# Mutating a nanobody against a helix-hairpin-helix protein

The target, a helix-hairpin-helix DNA-binding motif class 1 domain-containing protein from a marine sediment metagenome: MIGFIKGKLAIKSTEYVLVDVNGVGYQIFISLKTLLSLPKVGNEIIFYTYTYLRDDSLRLYGFLNKEDKKMFENLLQISGIGPKVALAVHSVFNSNEFKEAILNQDVDLIRTIPGVGKKTALRLILELREKLELPELEKITKVEIPDKVLVIMKEAKQALRNLGFKPSEINESLEGFPTEGEQVITIEKFIRYALKNLRGY

The starting nanobody: EVQLLESGGGLVQPGGSLRLSCAASGRIDIIYLMAWFRQAPGKERELVSEIRIGGYTNYADSVKGRFTISRDNSKNTLYLQMNSLKPEDTAVYYCNAYVRVGGELDLYWGQGTLVTVSS

Co-folded model of the target and the binder:
């Protein structure tokens, strides 16, 4: 499979680009969001590509970073999600925004994606929330926070998600939990605090 | 027909401030993204800042900490607060919007507004 294409940007359109690699023009399908980020024709560019193979056709789908390609791959694993809808997700959201919307179970926001109705939005949330991570938060917290507290918080949030609570409800329910000066912080204390604050439970 | 109308450009001294506005008009179902681009004489058009559905913002490195993008959803108006302006910020500034109109995704550009930073 073709993992990336490096060459000169030869043609832009709203649906695809041609990248010239030593006289071979590769057609790479892109989102409109990606079109906005492209340099002028003639400049060198790298696309991370996904090879989409059907019986009688081959298409390359292109992304400017690996995270967006990975999100596209994850979307294609969902029954009923084709490349058109998967590109539309990438056009509306970056990877972190989409992960956040999925984890927060924000059906109304997800339904704004072209080709995504209520049923499809709920299926996206159901199938993706356990596959997704919050990868970019680590860059913000590159301080080596010791991190029995962070591990406990992650476990508590996961336990609350397994009980059927929404990520947004969980995050709000833990707001103000005292982490400073506490000698013993346990998963049970986090869960008990969160359940006190959750509406209707 | 969707139209984007920029305003707020002008001549300003180095260290000064300007606020650009972009009003989106016409029938728009959803605005996914609004952005400011700029093009200096003899240079390529470059992204300055964007604001996306869901509230995410992004800034070019050259303007981080000096420029602030915001949007008034009740007026469909995009703003760019530009502080601590430098001569290298001199450019035509373009508003851009990625929207849904009649169920279709489409891209719109404004005509641009000139910002000149010189003494």
């Amino acid at each position: 499979m073709i993992g990336f294409i490096k060459g000169k940007l030869a043609i832009k359109s709203t649906e695809y680009v041609l990248v010239d690699v030593n006289g071979v023009g590769y057609q790479i399908f892109i989102s409109l969001k990606t079109l906005l980020s492209l340099p002028k024709v003639g400049n060198e560019i790298i696309f991370y590509t996904y090879t989409y193979l059907r019986d009688d056709s081959l298409r390359l789908y292109g992304f400017l970073n690996k995270e967006d390609k990975k999100m596209f791959e994850n979307l294609l694993q969902i029954s009923g999600i084709g490349p058109k809808v998967a590109l539309a997700v990438h056009s509306v959201f970056n990877s972190n925004e989409f992960k956040e919307a999925i984890l927060n179970q924000d059906v109304d926001l997800i339904r704004t994606i072209p080709g995504v109705g209520k049923k499809t939005a709920l299926r996206l949330i159901l199938e993706l929330r356990e596959k997704l991570e919050l990868p970019e938060l680590e860059k913000i917290t590159k301080v080596e926070i010791p991190d029995k507290v962070l591990v406990i918080m992650k476990e508590a949030k996961q336990a609350l998600r397994n009980l059927g609570f929404k990520p947004s409800e969980i995050n709000e329910s833990l707001e103000g939990f005292p982490t400073e000066g506490e000698q013993v912080i346990t998963i049970e204390k986090f869960i008990r605090y969160a359940l006190k604050n959750l509406r209707g439970y | 027909e969707v139209q984007l109308l920029e305003s707020g450009g002008g001549l300003v001294q180095p260290g000064g401030s300007l606020r650009l506005s972009c009003a989106a008009s016409g029938r728009i179902d959803i605005i996914y993204l609004m952005a400011w681009f700029r093009q200096a004489p003899g240079k390529e058009r470059e992204l300055v800042s964007e604001i996306r559905i869901g509230g995410y913002t992004n800034y070019a490195d050259s303007v981080k900490g000096r420029f602030t993008i915001s949007r008034d959803n009740s007026k469909n108006t995009l703003y760019l607060q530009m502080n601590s302006l430098k001569p290298e910020d001199t450019a035509v500034y373009y508003c851009n919007a990625y929207v849904r109109v009649g169920g279709e995704l489409d891209l719109y550009w404004g005509q641009g507004t000139l910002v000149t930073v010189s003494s």

The site combines helical target residues, including Leu32, Lys33, Leu36, Ala88, Ser91, Val92, Glu97, Leu109 and Thr112, with loop residues such as Phe93, Asn94 and Pro114. Numbering is sequential along each chain and follows no antibody scheme.

None of these nanobodies has been made or tested, so every structure and binding effect here is a prediction. Each mutant is compared with the template, the best design so far. The first template is the starting nanobody, which has no reliably modelled position on the target.

1. What happens when Leu105, in the binder's CDR3, is mutated to Asp? With the template's position uncertain, the leucine has no known partners. Predicted binding is weaker, and the mutation is dropped. The mutant cannot be placed reliably either, so contacts offer no explanation.

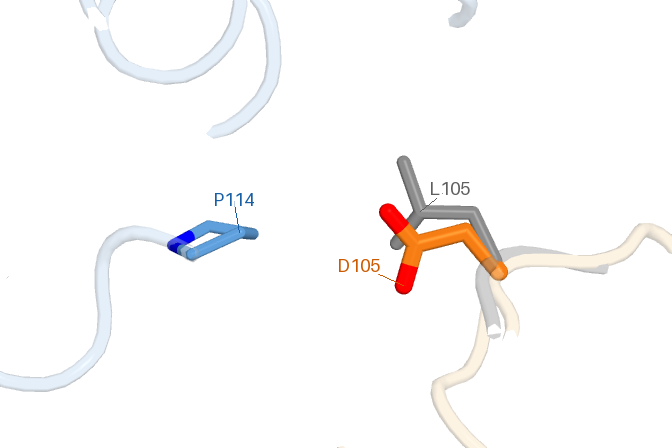
Leu105 to Asp near target Pro114, with the old binder overlaid on the new pose, the old side chain gray, the new one orange and target residues blue. Here and below, any dashes link polar atoms that lie close in one sampled model; the text goes by what most predictions agree on, which may be fewer bonds.

2. How does Leu33 to Ile, in CDR1, fare? This leucine also has no contacts that can be trusted. The mutant is predicted to bind more strongly and becomes the template. It takes up a defined position, though Ile33 only grazes target Ser91. Isoleucine branches closer to the backbone and may help shape the loop, since so light a contact explains little.

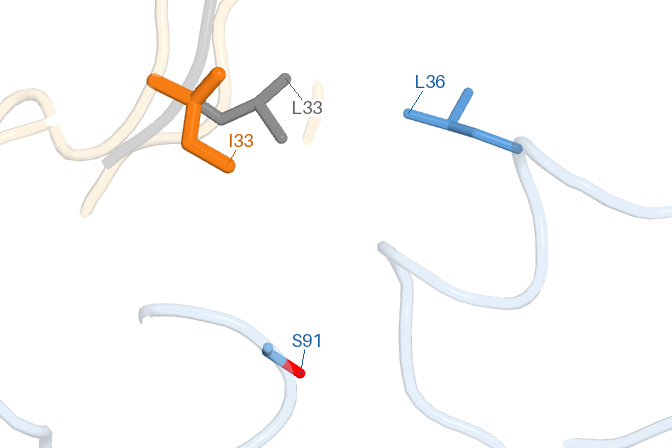
Leu33 to Ile, with target Leu36 and Ser91.

3. What about Tyr32 to Lys in CDR1 together with Arg52 to Pro in CDR2? The tyrosine rests against target Val92, Thr112 and Pro114 and hydrogen-bonds to the Thr112 backbone. The arginine, though near the like-charged target Lys33, forms a salt bridge with Glu97 and a hydrogen bond to the Val92 backbone. Predicted binding is far weaker, and the mutant has no dependable placement. Either loss could be responsible.

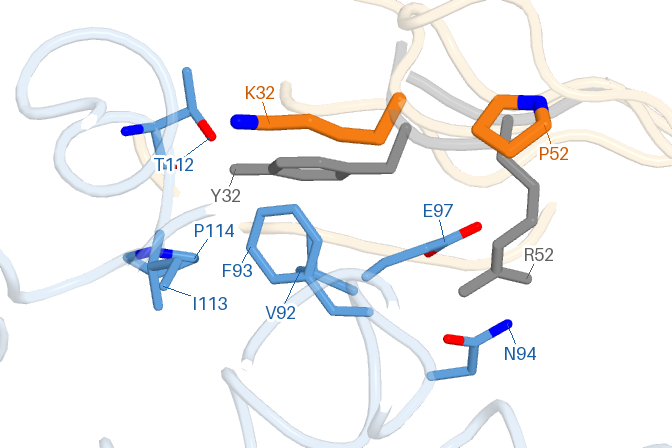
Tyr32 to Lys and Arg52 to Pro, overlaid on the template's pose, with target Val92, Glu97, Thr112 and Pro114.

4. What does Leu105 to Ile do? In this template, the CDR3 leucine lies against target Ala88 and Pro114. The swap weakens predicted binding and is discarded. The binder's position becomes uncertain, perhaps because this nonpolar patch needs leucine's shape as well as its greasiness.

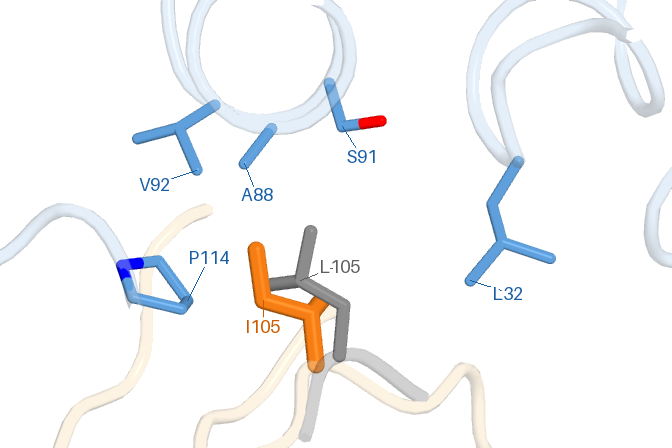
Leu105 to Ile, with target Ala88, Val92 and Pro114.

5. How does the binder respond to Arg100 to Asn, in CDR3? The arginine hydrogen-bonds to the backbone of target Thr112 and leans on Pro114. Predicted binding is essentially unchanged, and the template stays. Asn100 only brushes Pro114, which suggests that arginine's contacts bring little net benefit here.

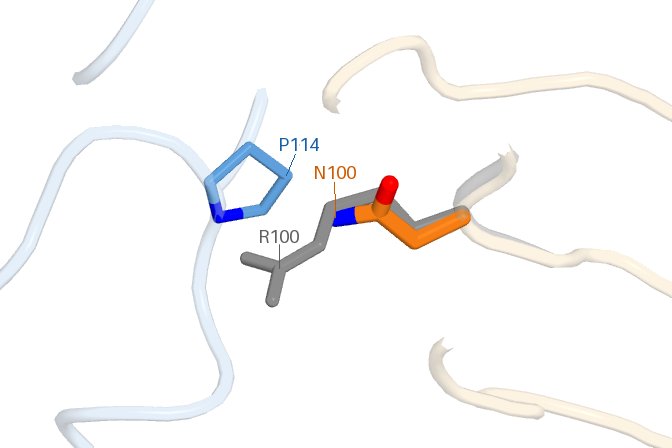
Arg100 to Asn beside target Pro114, with the old binder overlaid on the new pose.

6. What comes of pairing Gly54 to Leu with Tyr56 to Ser, both in CDR2? The glycine has no lasting contact, while the tyrosine lies against target Glu97 and Glu100 and hydrogen-bonds to the latter. Predicted binding is far stronger, making this the new template. Leu54 settles against target Glu97 and Leu109, and Ser56 lightly touches Asn94 and Glu97. Elsewhere, binder Tyr32 gains a further hydrogen bond to Thr112, Arg52 reaches Asn94 and Arg100 presses on Thr112, while Ile53 leaves it. Covering Leu109 plausibly helps, but the two mutations share the credit.

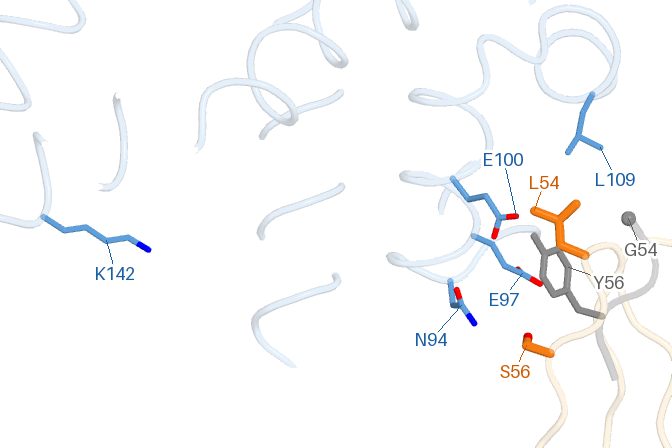
Gly54 to Leu and Tyr56 to Ser, with target Asn94, Glu97, Glu100 and Leu109.

7. What follows from Ile33 to Trp in CDR1 plus Arg100 to Phe in CDR3? Binder Ile33 now sits against target Lys33, and Arg100 contacts Thr112 and Pro114, with its hydrogen bond to the Thr112 backbone. The pair is predicted to bind much more weakly and is set aside. No reliable pose emerges. The rings may crowd the interface, and phenylalanine's side chain cannot hydrogen-bond, but the two effects cannot be separated.

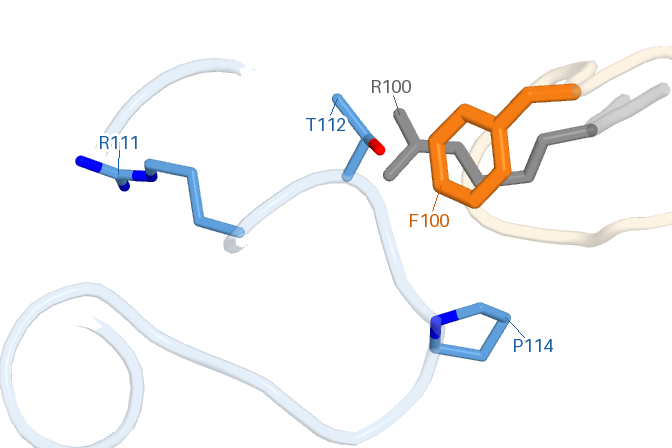
Arg100 to Phe, overlaid on the template's pose, with target Arg111, Thr112 and Pro114.

8. How does Arg100 to Asn play out on the current template? The arginine lies along target Thr112 and Pro114, bonded to the Thr112 backbone. This time predicted binding is stronger, and the mutant becomes the template. Asn100 keeps both the hydrogen bond and the Pro114 contact, while binder Tyr98 shifts from target Val92 to Lys33. The CDR2 mutations may have seated the binder so that a short amide can now make a bond it missed in mutant 5.

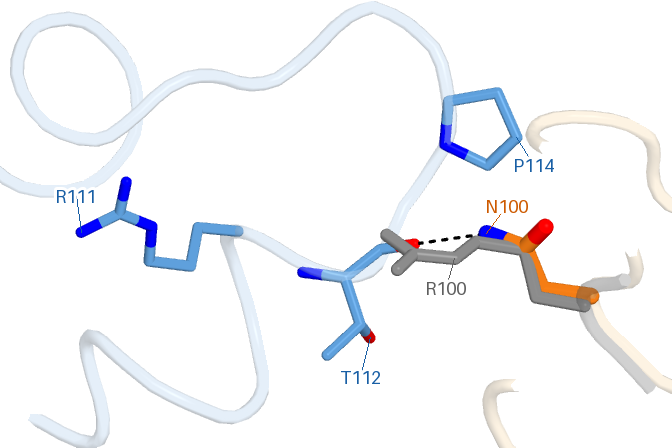
Arg100 to Asn, with target Arg111, Thr112 and Pro114.

9. What is the effect of Ile33 to Phe? The CDR1 isoleucine nestles against target Lys33. Predicted binding becomes far weaker, so Ile33 stays. The ring contacts target Leu36 instead, and binder Tyr98 regains Val92. However, binder Glu50 loses its salt bridge with Lys33, Tyr32 a hydrogen bond to Thr112, and Ser56 its hydrogen bond to Glu97. The extra bulk seems to push the interface out of register.

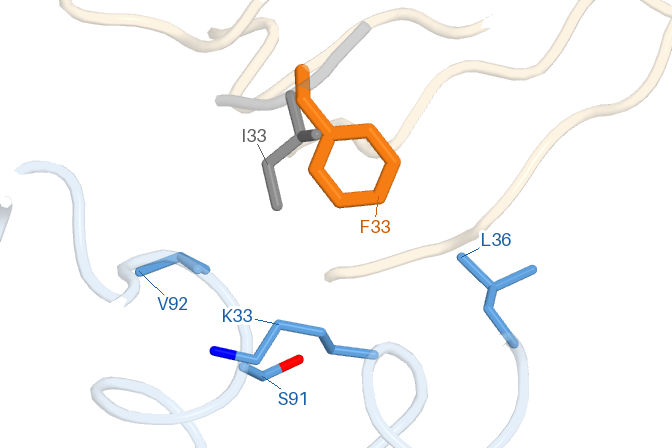
Ile33 to Phe, with target Lys33, Leu36, Ser91 and Val92.

10. And Leu54 to Glu? This CDR2 leucine covers target Glu97 and Leu109. The mutant is much weaker in predicted binding and is not kept. It cannot be placed with confidence. A carboxylate would probably be repelled by Glu97 and make a poor partner for the nonpolar Leu109.

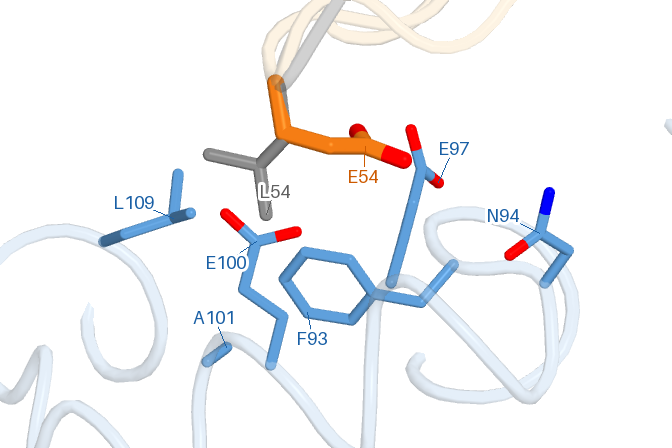
Leu54 to Glu, overlaid on the template's pose, with target Phe93, Glu97, Glu100 and Leu109.

11. Where does Asn100 to Leu lead? The CDR3 asparagine hydrogen-bonds to the backbone of target Thr112 and contacts Pro114. Far weaker predicted binding rules this mutant out. Leu100 merely skims both residues, binder Leu105 loses target Ala88, and Arg52 comes close to the positive target Lys33. Leucine is about asparagine's size, so the missing polar group is a likely cause, although the earlier template tolerated losing this bond.

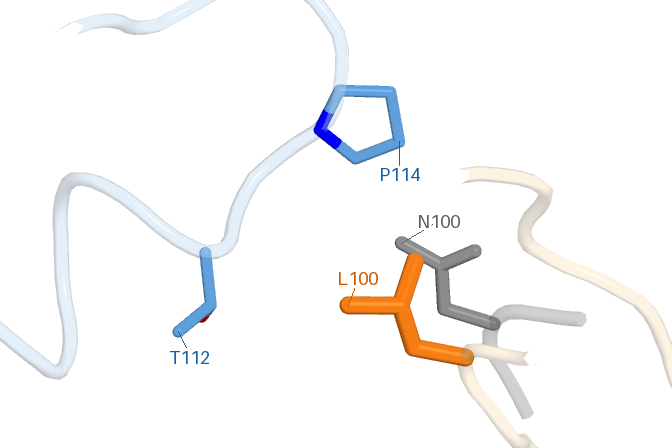
Asn100 to Leu, with target Thr112 and Pro114.

12. What does Leu105 to Ile do in the present setting? The CDR3 leucine now spans target Ala88, Val92 and Pro114. Predicted binding is much weaker, and leucine remains. Ile105 holds only Pro114, and binder Tyr32 loses a hydrogen bond to Thr112. As mutant 4 hinted, branching near the backbone appears to stop the side chain from filling this patch.

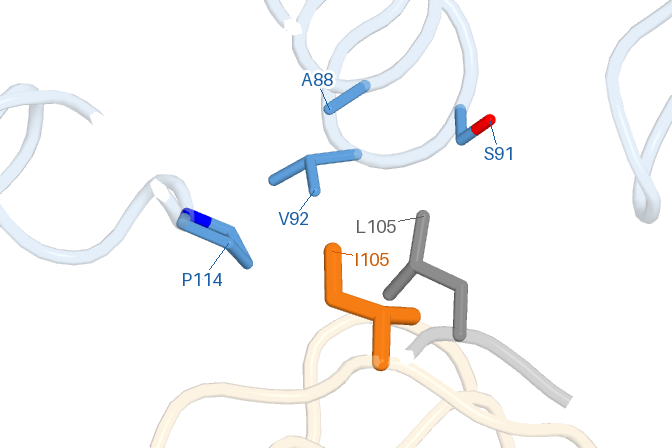
Leu105 to Ile, with target Ala88, Ser91, Val92 and Pro114.

13. How does Tyr32 to Asn compare with the template? The CDR1 tyrosine rests on target Val92 and Thr112, hydrogen-bonding to both the backbone and side chain of the threonine. The mutation greatly weakens predicted binding and is dropped. The binder no longer has a well-defined position. Asparagine can hydrogen-bond, but presumably lacks the reach and flat surface of the ring.

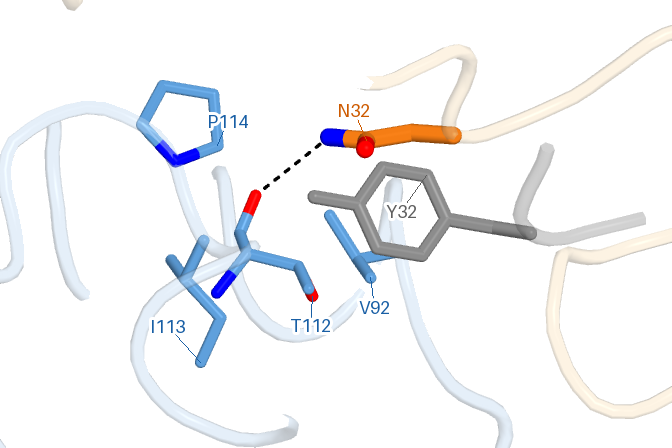
Tyr32 to Asn, with target Val92, Thr112, Ile113 and Pro114.

14. What happens with Arg52 to His and Leu54 to Asn together in CDR2? The arginine bonds to the backbone of target Val92, lies along Asn94 and pairs with Glu97, while the leucine contacts Glu97 and Leu109. Binding is predicted to be far weaker, so neither is kept. The pose is unreliable. Histidine is shorter and mostly neutral, and asparagine is polar, so either could be the cause.

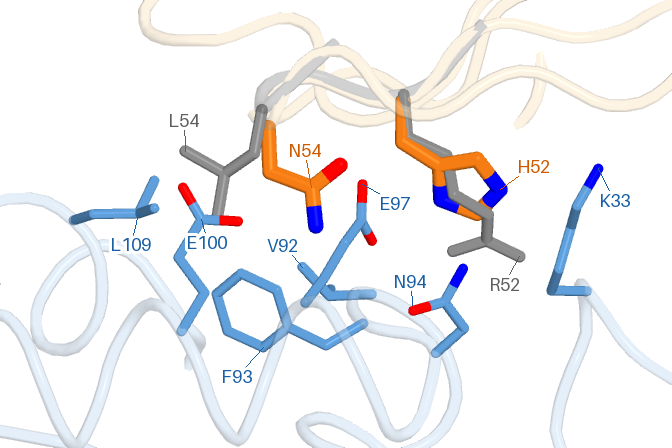
Arg52 to His and Leu54 to Asn, overlaid on the template's pose, with target Val92, Asn94, Glu97 and Leu109.

15. What about Leu54 to Thr alone? The CDR2 leucine's partners are target Glu97 and Leu109. The result is much weaker predicted binding, and the template stands. Locally the change looks attractive: Thr54 keeps both partners, adds Phe93 and hydrogen-bonds to Glu97. Farther off, binder Glu104 pairs with target Lys84 and Tyr32 reaches Pro114. But Tyr32 loses a hydrogen bond to Thr112, and target Lys33 parts from binder Ile33 and Glu50, ending up near Arg52. The shorter side chain may tilt the binder, costing more than it gains.

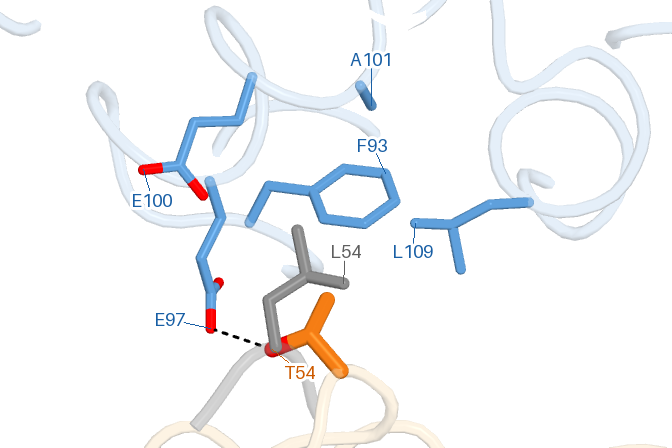
Leu54 to Thr, with target Phe93, Glu97 and Leu109.

16. What does Arg52 to Thr do by itself? This CDR2 arginine ties together target Asn94, the Val92 backbone and the charge of Glu97. The mutant's predicted binding is far weaker, and Arg52 is retained. No trustworthy placement is found. Threonine is uncharged and probably too short to link these partners.

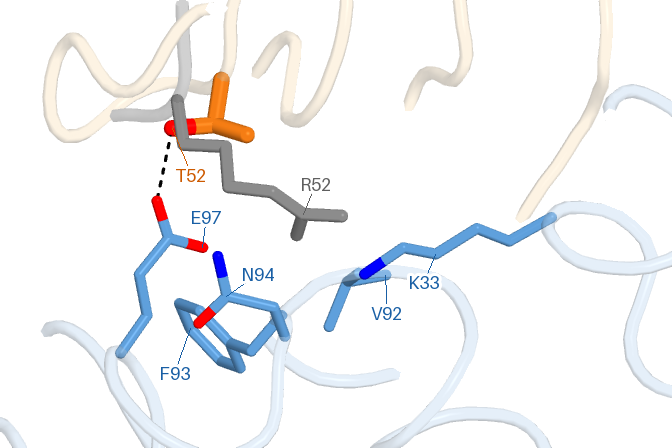
Arg52 to Thr, overlaid on the template's pose, with target Val92, Asn94 and Glu97.

17. How does Ser56 to Pro fare? The CDR2 serine hydrogen-bonds to target Glu97. Predicted binding hardly moves, so the template keeps serine. Pro56 rests against Glu97 without the bond, and binder Tyr98 picks up target Val92. The serine's hydrogen bond appears dispensable.

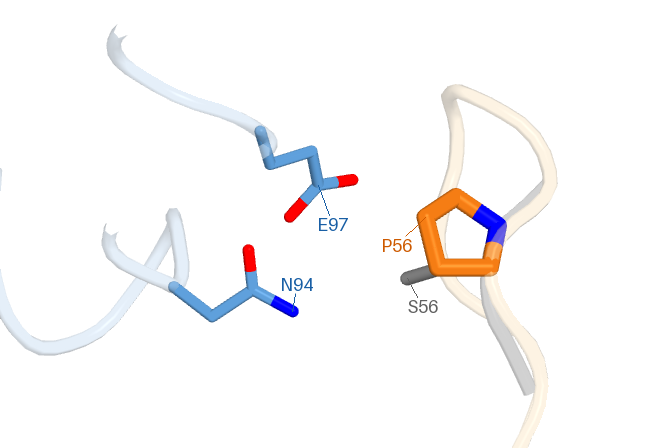
Ser56 to Pro, with target Asn94 and Glu97.

18. What is the effect of Gly103 to Lys, in CDR3? The glycine makes only glancing contact with target Pro114. Predicted binding stays about level, and the mutation is not adopted. Lys103 touches Pro114 just as lightly, suggesting that the side chain points mostly into solvent.

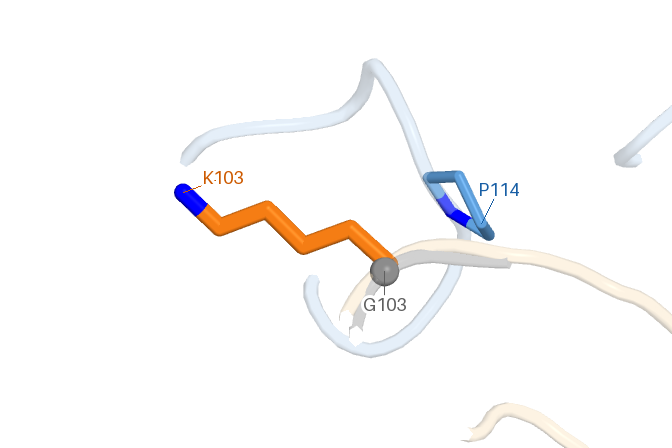
Gly103 to Lys, with target Pro114.

The best design is mutant 8, which carries Leu33 to Ile, Gly54 to Leu, Tyr56 to Ser and Arg100 to Asn. Its interface is confidently modelled, and its predicted binding is far stronger than the starting nanobody's.

Its sequence: EVQLLESGGGLVQPGGSLRLSCAASGRIDIIYIMAWFRQAPGKERELVSEIRILGSTNYADSVKGRFTISRDNSKNTLYLQMNSLKPEDTAVYYCNAYVNVGGELDLYWGQGTLVTVSS

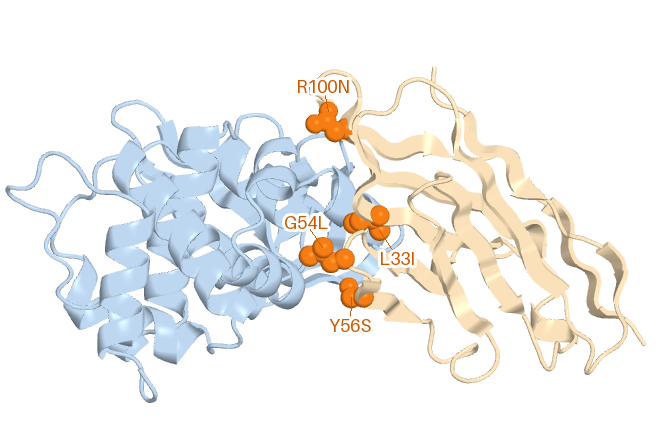
The final complex, with the target pale blue, the binder pale orange and the side chains that differ from the start as orange spheres.

## What the predictions favor

Around target Thr112, the predictions favor hydrogen bonding from the binder: the long aromatic Tyr32 and the short amide of Asn100. Beside them, leucine's particular shape at binder position 105 suits the nonpolar patch of target Ala88, Val92 and Pro114. Near target Glu97, they favor the long, positive Arg52 and a nonpolar Leu54 that also covers Leu109. Target Lys33 is best met by a compact Ile33, with Glu50 supplying the opposite charge.

Binder Tyr98 lies against target Leu32, Lys33 and Ser91, while Phe37, Leu107 and Trp109 surround target Leu36, and Glu44 pairs with Lys40. These binder positions were not mutated, so their importance is untested. Positions 56 and 103 each tolerate the lone substitution tried on the best design.

The predictions argue against shortening binder residue 32 or 52, a large ring at 33, an acidic or small polar residue at 54, a nonpolar one at 100, and isoleucine or aspartate at 105. A new local contact appears worthwhile only if the binder keeps its hold on target Lys33 and Thr112.